Side-chain substitutions in a minibinder against a short-chain dehydrogenase

The target, a short-chain dehydrogenase from Pseudomonadota: MGQALAHRYARAGDKVACVDLDAARANLTRAALPGEGHLALSANVGSDDAMEQVHERIASEWGGVDVLVNNAGIATGGAMVDTTMAEWRNVLEINLLGVVRGCRLFLPGMIAAGRGQVINTASFAGLAGAPSIMSYGVAKAAVVALSEQLRAEVADKGVTVSVLCPAFFRTNLLESWQGDPKLKSFADRMMASSPDTLEGVADRVFAAVERGEFLVLPTRHEPMRWRLKRWFPNLYFKQLLKLVRARGAGH

The starting binder, 64 residues long: MTEEEFIALLKKLAEENDLTDEEYREFRRAAVADYRRQREENGEDPSADAVFRNLMFGRDGIPF

Structure prediction before any mutation:
């Protein structure tokens, strides 16, 4: 997702700072962008100091940013009883507090400028209420809540906020997988069967954030699924339980 | 269940949950389209559960 969005911003004439835990990946992303003036930076979004250094470097080179994209995250699966506190802390540190760090560091400059855009990558997992993705789903639900509250704080300050809630589609997200290998295999099959491509999702995301949409559901089936959950919460849960029971009957 | 029985169920669900006329039309369009698709694929009238499960979670499971 992040690389595909970076490419779309670069095609539109923007300078992009590519931030990645892996310096080689950041440099590859920058090298693939059209245009000039792009940056490649290595940082762990789970580190206060690393993110402060990213902010300082960008302030030094560019004076600030017009668009902040908080996209970094790790994937995992597991039920509550199978999820260690170490996993909980790590997932929250990266997937939630990484977004908090990005917002805390870059938002003051946007507010002072009276213009800016914050884009936070959550997941449909943060809306779906599905079992067996406990730490991941909770972290992504918290990003949705953070984004809603942030939007309310900055709306009259010239800053827009979007939160992206895609379902599974073909990406390298599962390379960071922590947890039950059976759940990873299931997630791999869902990604392989998805009707959504990375480029199609990125196109829909870019169009939606250019319109200033808050809740972005860029995968084919999720807008209707979200409406159905909101319209029929009891039927939604009843159907979820039937699906869970059908899976459990095998083991 | 027949398509007529399914549509009656959709209307009941929409009324019980206070959908506007526009929301009901959107719901009904999606649900009837999937009902007909499943009937064509399987050669028999689908259950309401089969349609709702697919609309909410997809054919193969719980989406993320």
């Amino acid at each position: 997702m992040g690389q595909a969005l970076a490419h779309r911003y670069a095609r539109a004439g923007d300078k992009v700072a590519c931030v990645d835990l892996d310096a080689a990946r950041a440099n590859l992303t920058r090298a693939a962008l059209p245009g000039e003036g792009h940056l490649a930076l290595s940082a762990n979004v789970g580190s206060d100091d690393a993110m402060e250094q990213v902010h300082e470097r960008i302030a030094s080179e560019w004076g600030g940013v017009d668009v902040l994209v908080n996209n970094a995250g790790i994937a995992t699966g597991g039920a509550m009883v199978d999820t260690t506190m170490a996993e909980w802390r790590n997932v929250l540190e990266i997937n939630l507090l990484g977004v908090v760090r990005g917002c805390r560091l870059f938002l003051p400059g946007m507010i002072a400028a009276g213009r800016g855009q914050v884009i936070n990558t959550a997941s449909f997992a943060g809306l779906a209420g599905a079992p067996s993705i406990m730490s991941y789903g909770v972290a992504k639900a918290a990003v949705v809540a953070l984004s809603e509250q942030l939007r309310a704080e900055v709306a009259d300050k010239g800053v827009t906020v979007s939160v992206l809630c895609p379902a599974f589609f073909r990406t390298n997200l599962l390379e960071s997988w922590q947890g039950d290998p059976k759940l990873k295999s299931f997630a791999d099959r869902m990604m392989a069967s998805s009707p959504d491509t990375l480029e199609g999702v990125a196109d829909r995301v870019f169009a939606a954030v250019e319109r200033g949409e808050f809740l972005v559901l860029p995968t084919r089936h999720e807008p209707m699924r979200w409406r159905l959950k909101r319209w029929f919460p009891n039927l939604y849960f009843k159907q979820l339980l039937k699906l869970v029971r059908a899976r459990g009957a095998g083991h | 269940m027949t398509e007529e029985e399914f549509i009656a169920l959709l209307k009941k669900l929409a009324e019980e949950n206070d959908l506007t006329d526009e929301e009901y039309r959107e719901f009904r369009r999606a649900a009837v389209a999937d009902y007909r698709r499943q009937r064509e694929e399987n050669g028999e009238d689908p259950s309401a559960d089969a349609v709702f499960r697919n609309l909410m979670f997809g054919r193969d499971g719980i989406p993320f």

The site is largely helical. The target's Leu228, Trp231, Phe232, Leu235, Tyr236, Leu240 and Leu243 form a hydrophobic surface, accompanied by polar Arg225, Arg227, Gln239, Lys242 and Arg247. The binder meets it with three helices, while its C-terminal loop, or tail, reaches toward the target's Ala130, Ile133 and Phe168. Below, positions up to 64 belong to the binder and higher numbers to the target.

Every structure and binding outcome here comes from computation, and none from measurement. Each mutant is built on and compared with the reference, the best design so far, initially the starting binder.

1. Histidine in place of Ile62 leaves predicted binding essentially unchanged. In the tail, isoleucine packs against Ala130, Leu240 and Leu243. Histidine instead rests on Met190, hydrogen-bonds to Ser193 and makes a backbone hydrogen bond with Arg225. Pro63 and Phe64 take over Leu243 and Ala130, which may offset the lost packing. The reference stays.

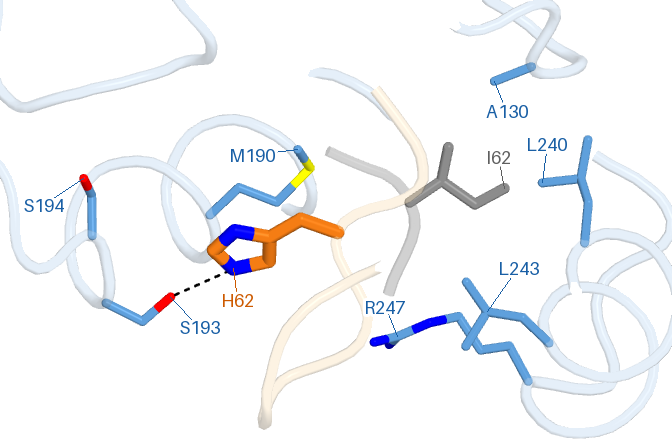
Histidine (orange, new) in place of Ile62 (gray, old), with target residues in blue, including Ala130, Met190, Ser193 and Leu243. In every panel, a dashed line is a polar contact in that particular model; the text goes by what most predictions agree on, which may be fewer bonds.

2. With methionine in place of Leu19, the modelled interaction gets much weaker. Both side chains lie against Trp231 and Phe232 from the loop after helix 1, so the contacts do not explain the loss. Possibly branched leucine fits these rings better than flexible methionine. Leucine is retained.

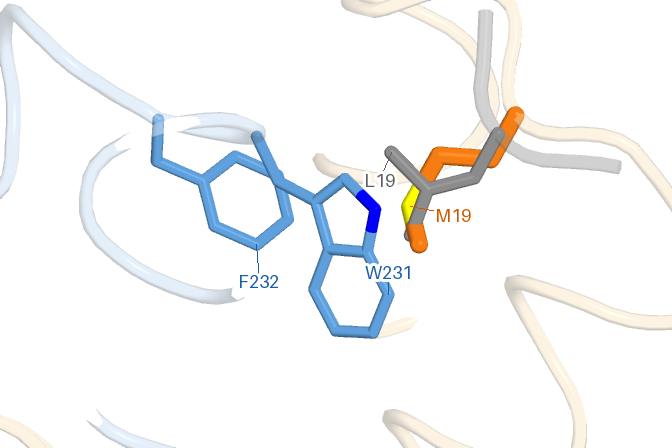
Methionine in place of Leu19, beside target Trp231 and Phe232.

3. Glycine in place of Leu19, histidine of Phe27, isoleucine of Phe57 and phenylalanine of Pro63 together give a large predicted loss. No reliable binding pose emerges. The first three original residues cover much of the hydrophobic surface, from Leu228 to Leu243, so reduced packing is a plausible cause, though no single substitution can be blamed.

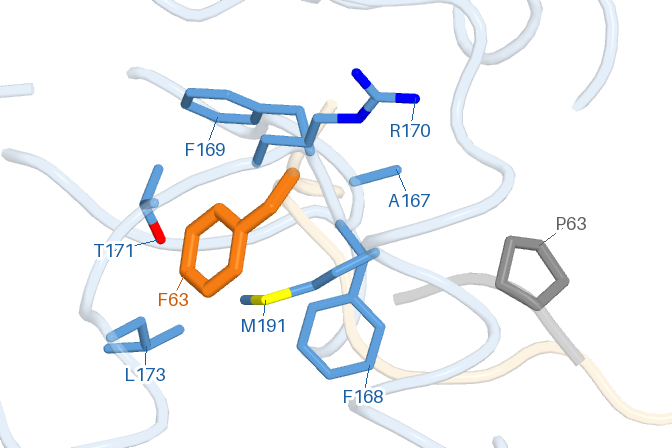
Phenylalanine in place of Pro63, overlaid on the reference pose near target Ala167, Phe168 and Phe169.

4. Glutamine in place of Arg53 comes out ahead in the prediction. On helix 3, arginine packs against Leu243, whereas glutamine hydrogen-bonds to both the side chain and backbone of Gln239. An amide can donate and accept hydrogen bonds, which probably suits this partner, and removing a positive charge near Lys242 may also help. This mutant becomes the reference.

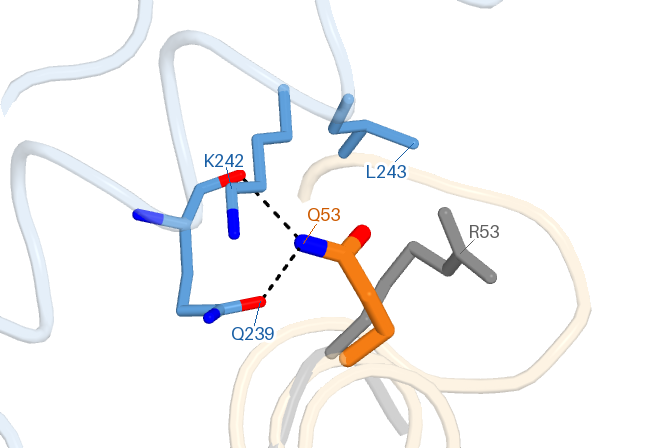
Glutamine in place of Arg53, with target Gln239, Lys242 and Leu243.

5. Isoleucine in place of Glu23, glutamate of Met56, tyrosine of Gly61 and tryptophan of Phe64 are computed to be strongly unfavorable in combination. The binder cannot be placed with confidence. Met56 ordinarily sits among Leu228, Leu235, Tyr236 and Gln239, where burying a carboxylate should be costly, but the other substitutions may contribute.

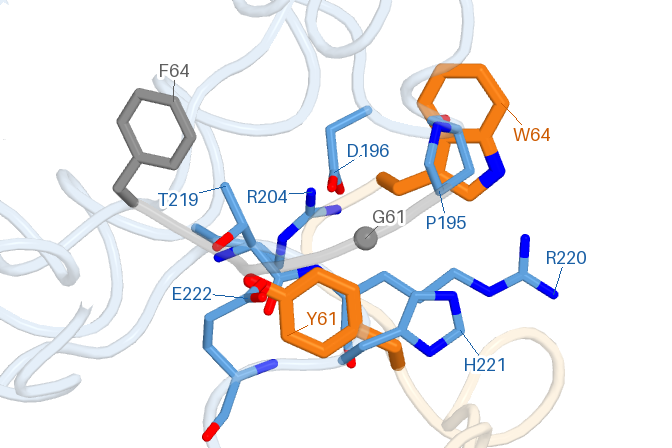
Tryptophan in place of Phe64 and tyrosine of Gly61, overlaid on the reference pose near target Pro195, Arg220 and His221.

6. With leucine in place of Met56, aspartate of Gly58, tyrosine of Asp60 and tryptophan of Phe64, predicted binding is reduced. Leucine loses Leu235 but gains a backbone hydrogen bond with Arg225, which position 58 still only grazes. Tyrosine trades hydrogen bonds with Ser193 and Arg247 for packing along Ser193 to Pro195, and tryptophan lies on Arg247 instead of Phe186. The altered tail may account for the loss, and the mutant is set aside.

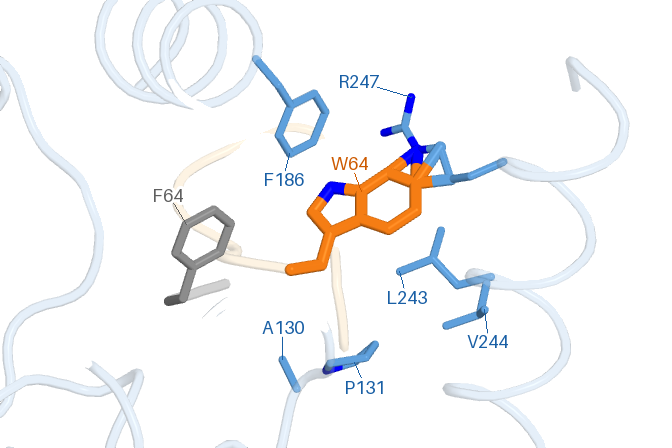
Tryptophan in place of Phe64, with the earlier binder overlaid on the new pose, near target Phe186, Leu243 and Arg247.

7. Lysine in place of Asp49, tyrosine of Phe52, valine of Met56 and isoleucine of Phe64 put the binder far behind in the prediction. Its position becomes uncertain. In the reference, Asp49 forms a salt bridge with Lys242 and a hydrogen bond with Gln239, so lysine could bring repulsion. Valine, shorter than methionine and less suited to a helix, is another suspect.

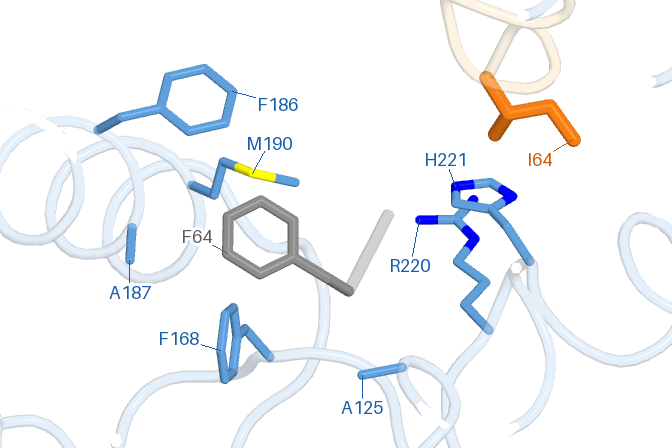
Isoleucine in place of Phe64, overlaid on the reference pose near target Phe168, Phe186 and Met190.

8. A large predicted loss follows from isoleucine in place of Glu23, serine of Ala30, serine of Leu55 and phenylalanine of Met56. No dependable pose is found. Glu23 and Ala30 normally hold helix 2 against Trp231 and Met224. The serines remove hydrophobic surface, and a rigid ring may crowd the space at 56, but these effects cannot be separated.

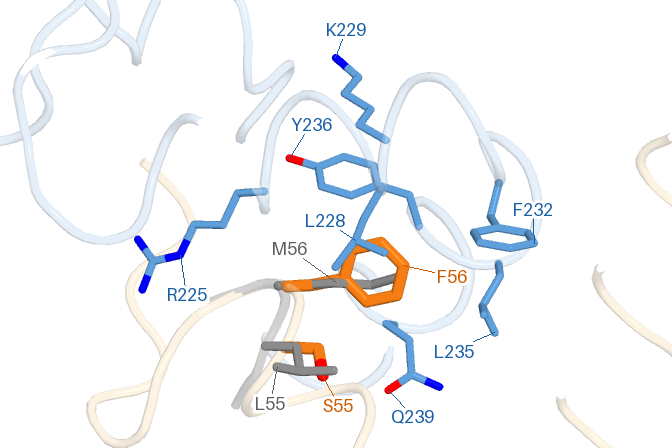
Phenylalanine in place of Met56 and serine of Leu55, near target Arg225, Leu228 and Tyr236.

9. Tyrosine in place of Ala14 makes the modelled interaction much weaker. Alanine, on helix 1, just brushes Phe232, and tyrosine finds no lasting target contact. Elsewhere Ala30 loses Met224 while Pro63 gains Leu243, suggesting that the bulky ring disturbs how the helices sit. Alanine stays.

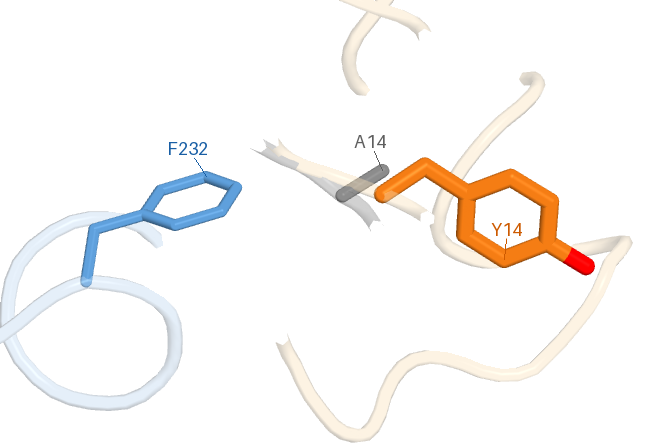
Tyrosine in place of Ala14, with target Phe232.

10. With glutamine in place of Glu23, alanine of Phe27, glutamate of Asp60 and asparagine of Ile62, predicted binding is improved. Glutamine still touches Trp231, and alanine keeps Trp231 and Phe232 while losing Leu228. Glutamate retains the backbone hydrogen bond with Arg247 but packs against Ser193 instead of hydrogen-bonding to it. Asparagine leaves Ala130 for Met190. Arg225 gains backbone hydrogen bonds with Met56, Asn62 and Pro63, plus packing from Phe57. This network may underlie the gain, although no individual substitution can be credited. All four enter the new reference.

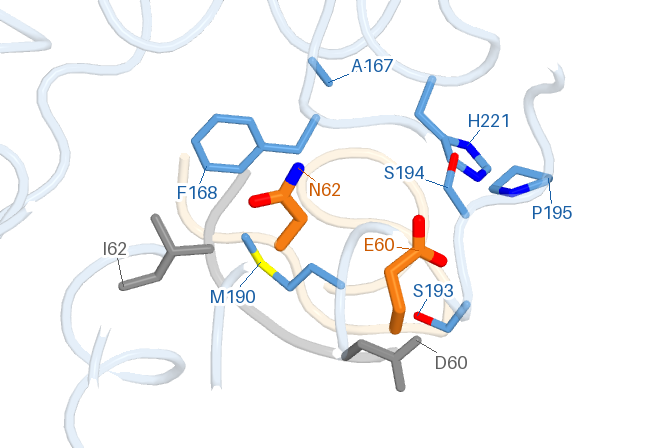
Asparagine in place of Ile62 and glutamate of Asp60, near target Met190, Ser193 and His221.

11. Valine in place of Gln23, tyrosine of Met56, histidine of Gly58 and alanine of Phe64 greatly reduce predicted binding. The model settles on no clear arrangement. Phe64 of the reference packs among Ala130, Ile133, Phe168 and Phe186, a space alanine could hardly fill. Position 56 also receives a ring again, so several causes are possible.

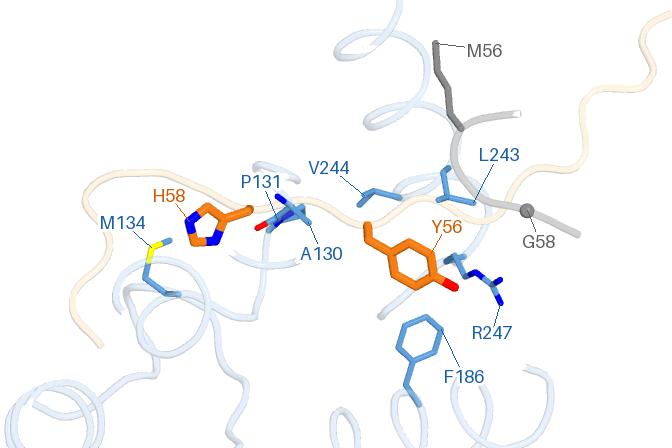
Tyrosine in place of Met56 and histidine of Gly58, overlaid on the reference pose near target Ala130, Phe186 and Leu243.

12. Tyrosine in place of Leu13 makes no appreciable difference to predicted binding. The ring preserves the contact between helix 1 and Phe232 and also reaches Leu235. There is evidently room here, but the extra contact brings no computed benefit, and leucine stays.

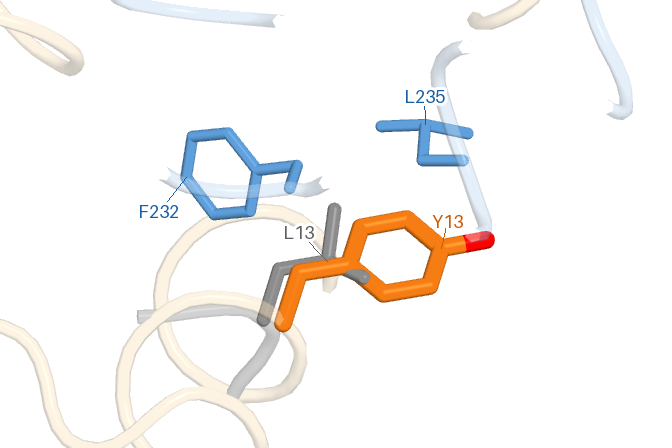
Tyrosine in place of Leu13, beside target Phe232 and Leu235.

13. Leucine in place of Met56 comes out level in the prediction. It loses Leu235 but keeps Leu228, Tyr236, Gln239 and the backbone hydrogen bond with Arg225. A similarly sized aliphatic side chain thus seems sufficient. This points to the other substitutions as the problem in mutant 6, although the reference then was different. Methionine is kept.

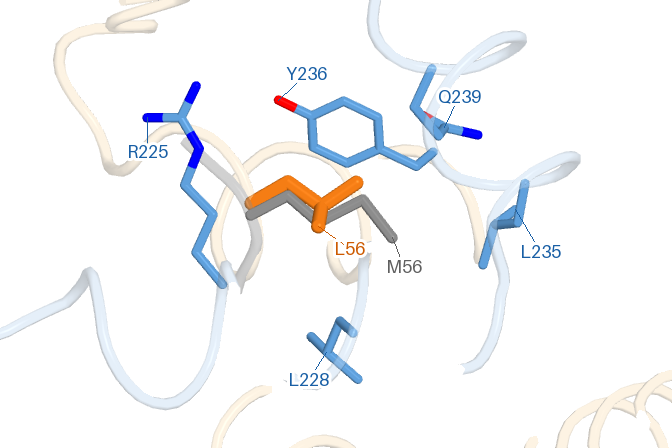
Leucine in place of Met56, among target Arg225, Leu228, Leu235, Tyr236 and Gln239.

14. Isoleucine in place of Leu13, glycine of Ala14, methionine of Leu19 and glutamine of Phe52 are computed to be highly unfavorable. No convincing pose remains. Methionine at 19 was already damaging alone. Glycine may also loosen helix 1, and glutamine removes the ring that covers Leu235 and Gln239.

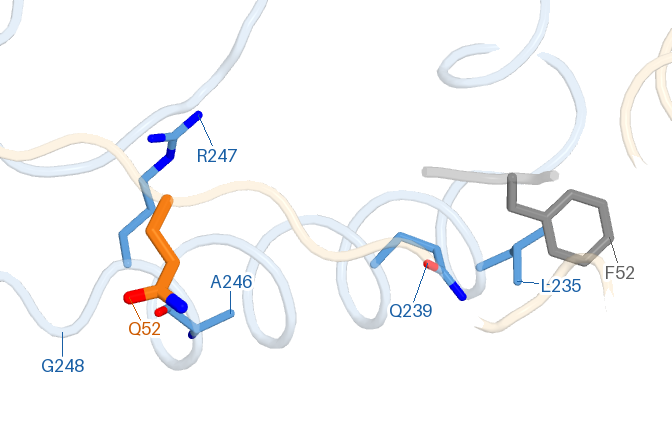
Glutamine in place of Phe52, overlaid on the reference pose near target Leu235 and Gln239.

15. The modelled interaction weakens sharply with histidine in place of Gln53, leucine of Phe57, threonine of Gly58 and glutamine of Glu60. The binder's placement is unresolved. These substitutions put at risk both the hydrogen bonds from Gln53 to Gln239 and the broad packing of Phe57 against Arg225, Tyr236, Gln239, Leu240 and Leu243. Which matters more is unknown.

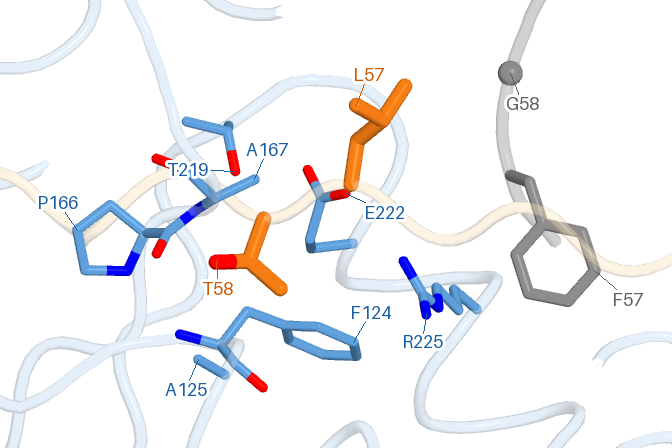
Leucine in place of Phe57 and threonine of Gly58, overlaid on the reference pose near target Phe124, Ala125 and Arg225.

16. With glutamate in place of Asp21, predicted binding is about the same. Neither residue makes a persistent target contact from this position on helix 2, and the charge is conserved. The reference stands.

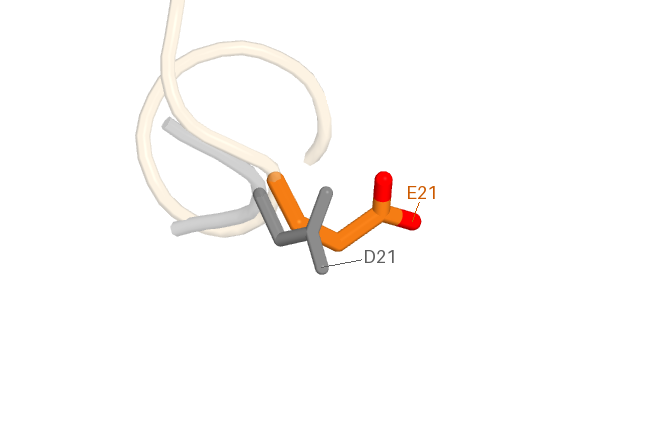
Glutamate in place of Asp21, with no target residue close enough to show.

17. Lysine in place of Arg59 is computed to be neutral. Although in the tail, neither side chain consistently engages the target, and both are positive. Arginine is retained.

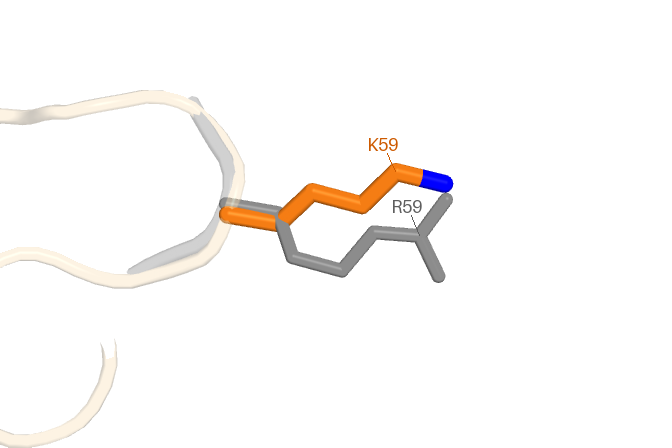
Lysine in place of Arg59, with no target residue nearby.

18. Methionine in place of Ala27, asparagine of Asp49, leucine of Glu60 and arginine of Gly61 come out far behind in the prediction. No trustworthy pose is obtained. Asparagine cannot preserve the salt bridge with Lys242. Positions 60 and 61 both make backbone hydrogen bonds with Arg247 in the reference, and losing an acid while adding a base there could be repulsive. These contributions remain entangled.

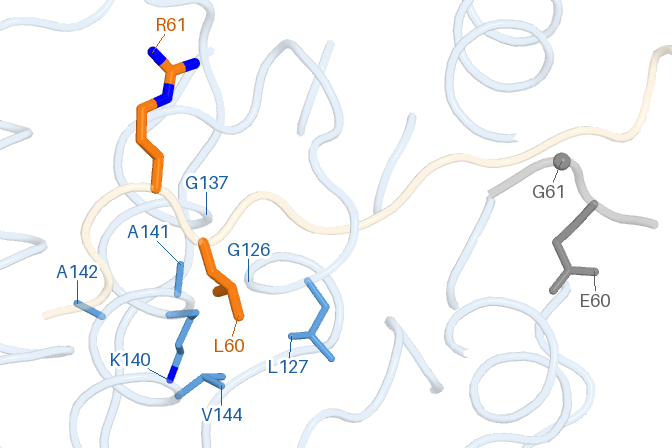
Leucine in place of Glu60 and arginine of Gly61, overlaid on the reference pose near target Leu127, Lys140 and Val144.

The best design overall is mutant 10, which carries Gln53 from mutant 4 together with Gln23, Ala27, Glu60 and Asn62. It comes out ahead of the starting binder in the prediction, with a confidently modelled interface.

Its sequence: MTEEEFIALLKKLAEENDLTDEQYREARRAAVADYRRQREENGEDPSADAVFQNLMFGREGNPF

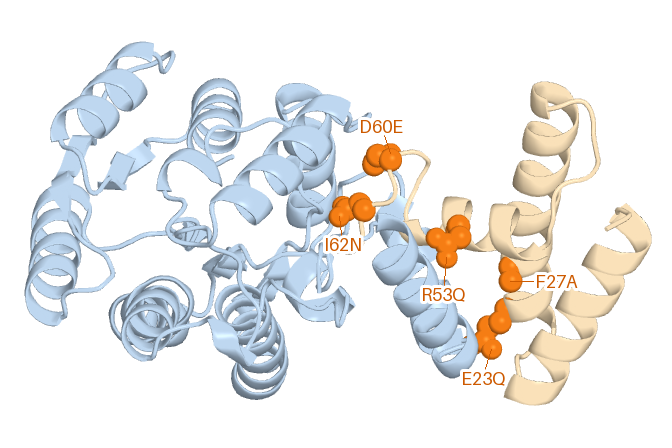
The final complex, with the target pale blue, the binder pale orange and side chains that differ from the start as orange spheres.

Against this target, the predictions favor hydrophobic packing bordered by well-matched polar groups. Around Trp231 and Phe232, they favor leucine at 19 and alanine at 14, while 13 accepts leucine or tyrosine and 27 need not be aromatic. On helix 3, the preferred arrangement has methionine or leucine at 56, flanked by Phe52 and Phe57, with glutamine at 53 hydrogen-bonding to Gln239. Asp49 and Glu26 pair with Lys242 and Arg227, although neither salt bridge is tested alone. The favored tail makes backbone hydrogen bonds with Arg225 and Arg247, accepts a polar residue at 62 and seats Phe64 among Ile133, Phe168 and Phe186.

The clearest things to avoid are methionine at 19 and tyrosine at 14, each a large predicted loss by itself. Charged, aromatic or β-branched residues at 56, removal of the acid at 49, and replacement of Phe57, Phe64 or the tail glycines also accompany predicted losses, but only alongside other substitutions, so those cautions are less certain.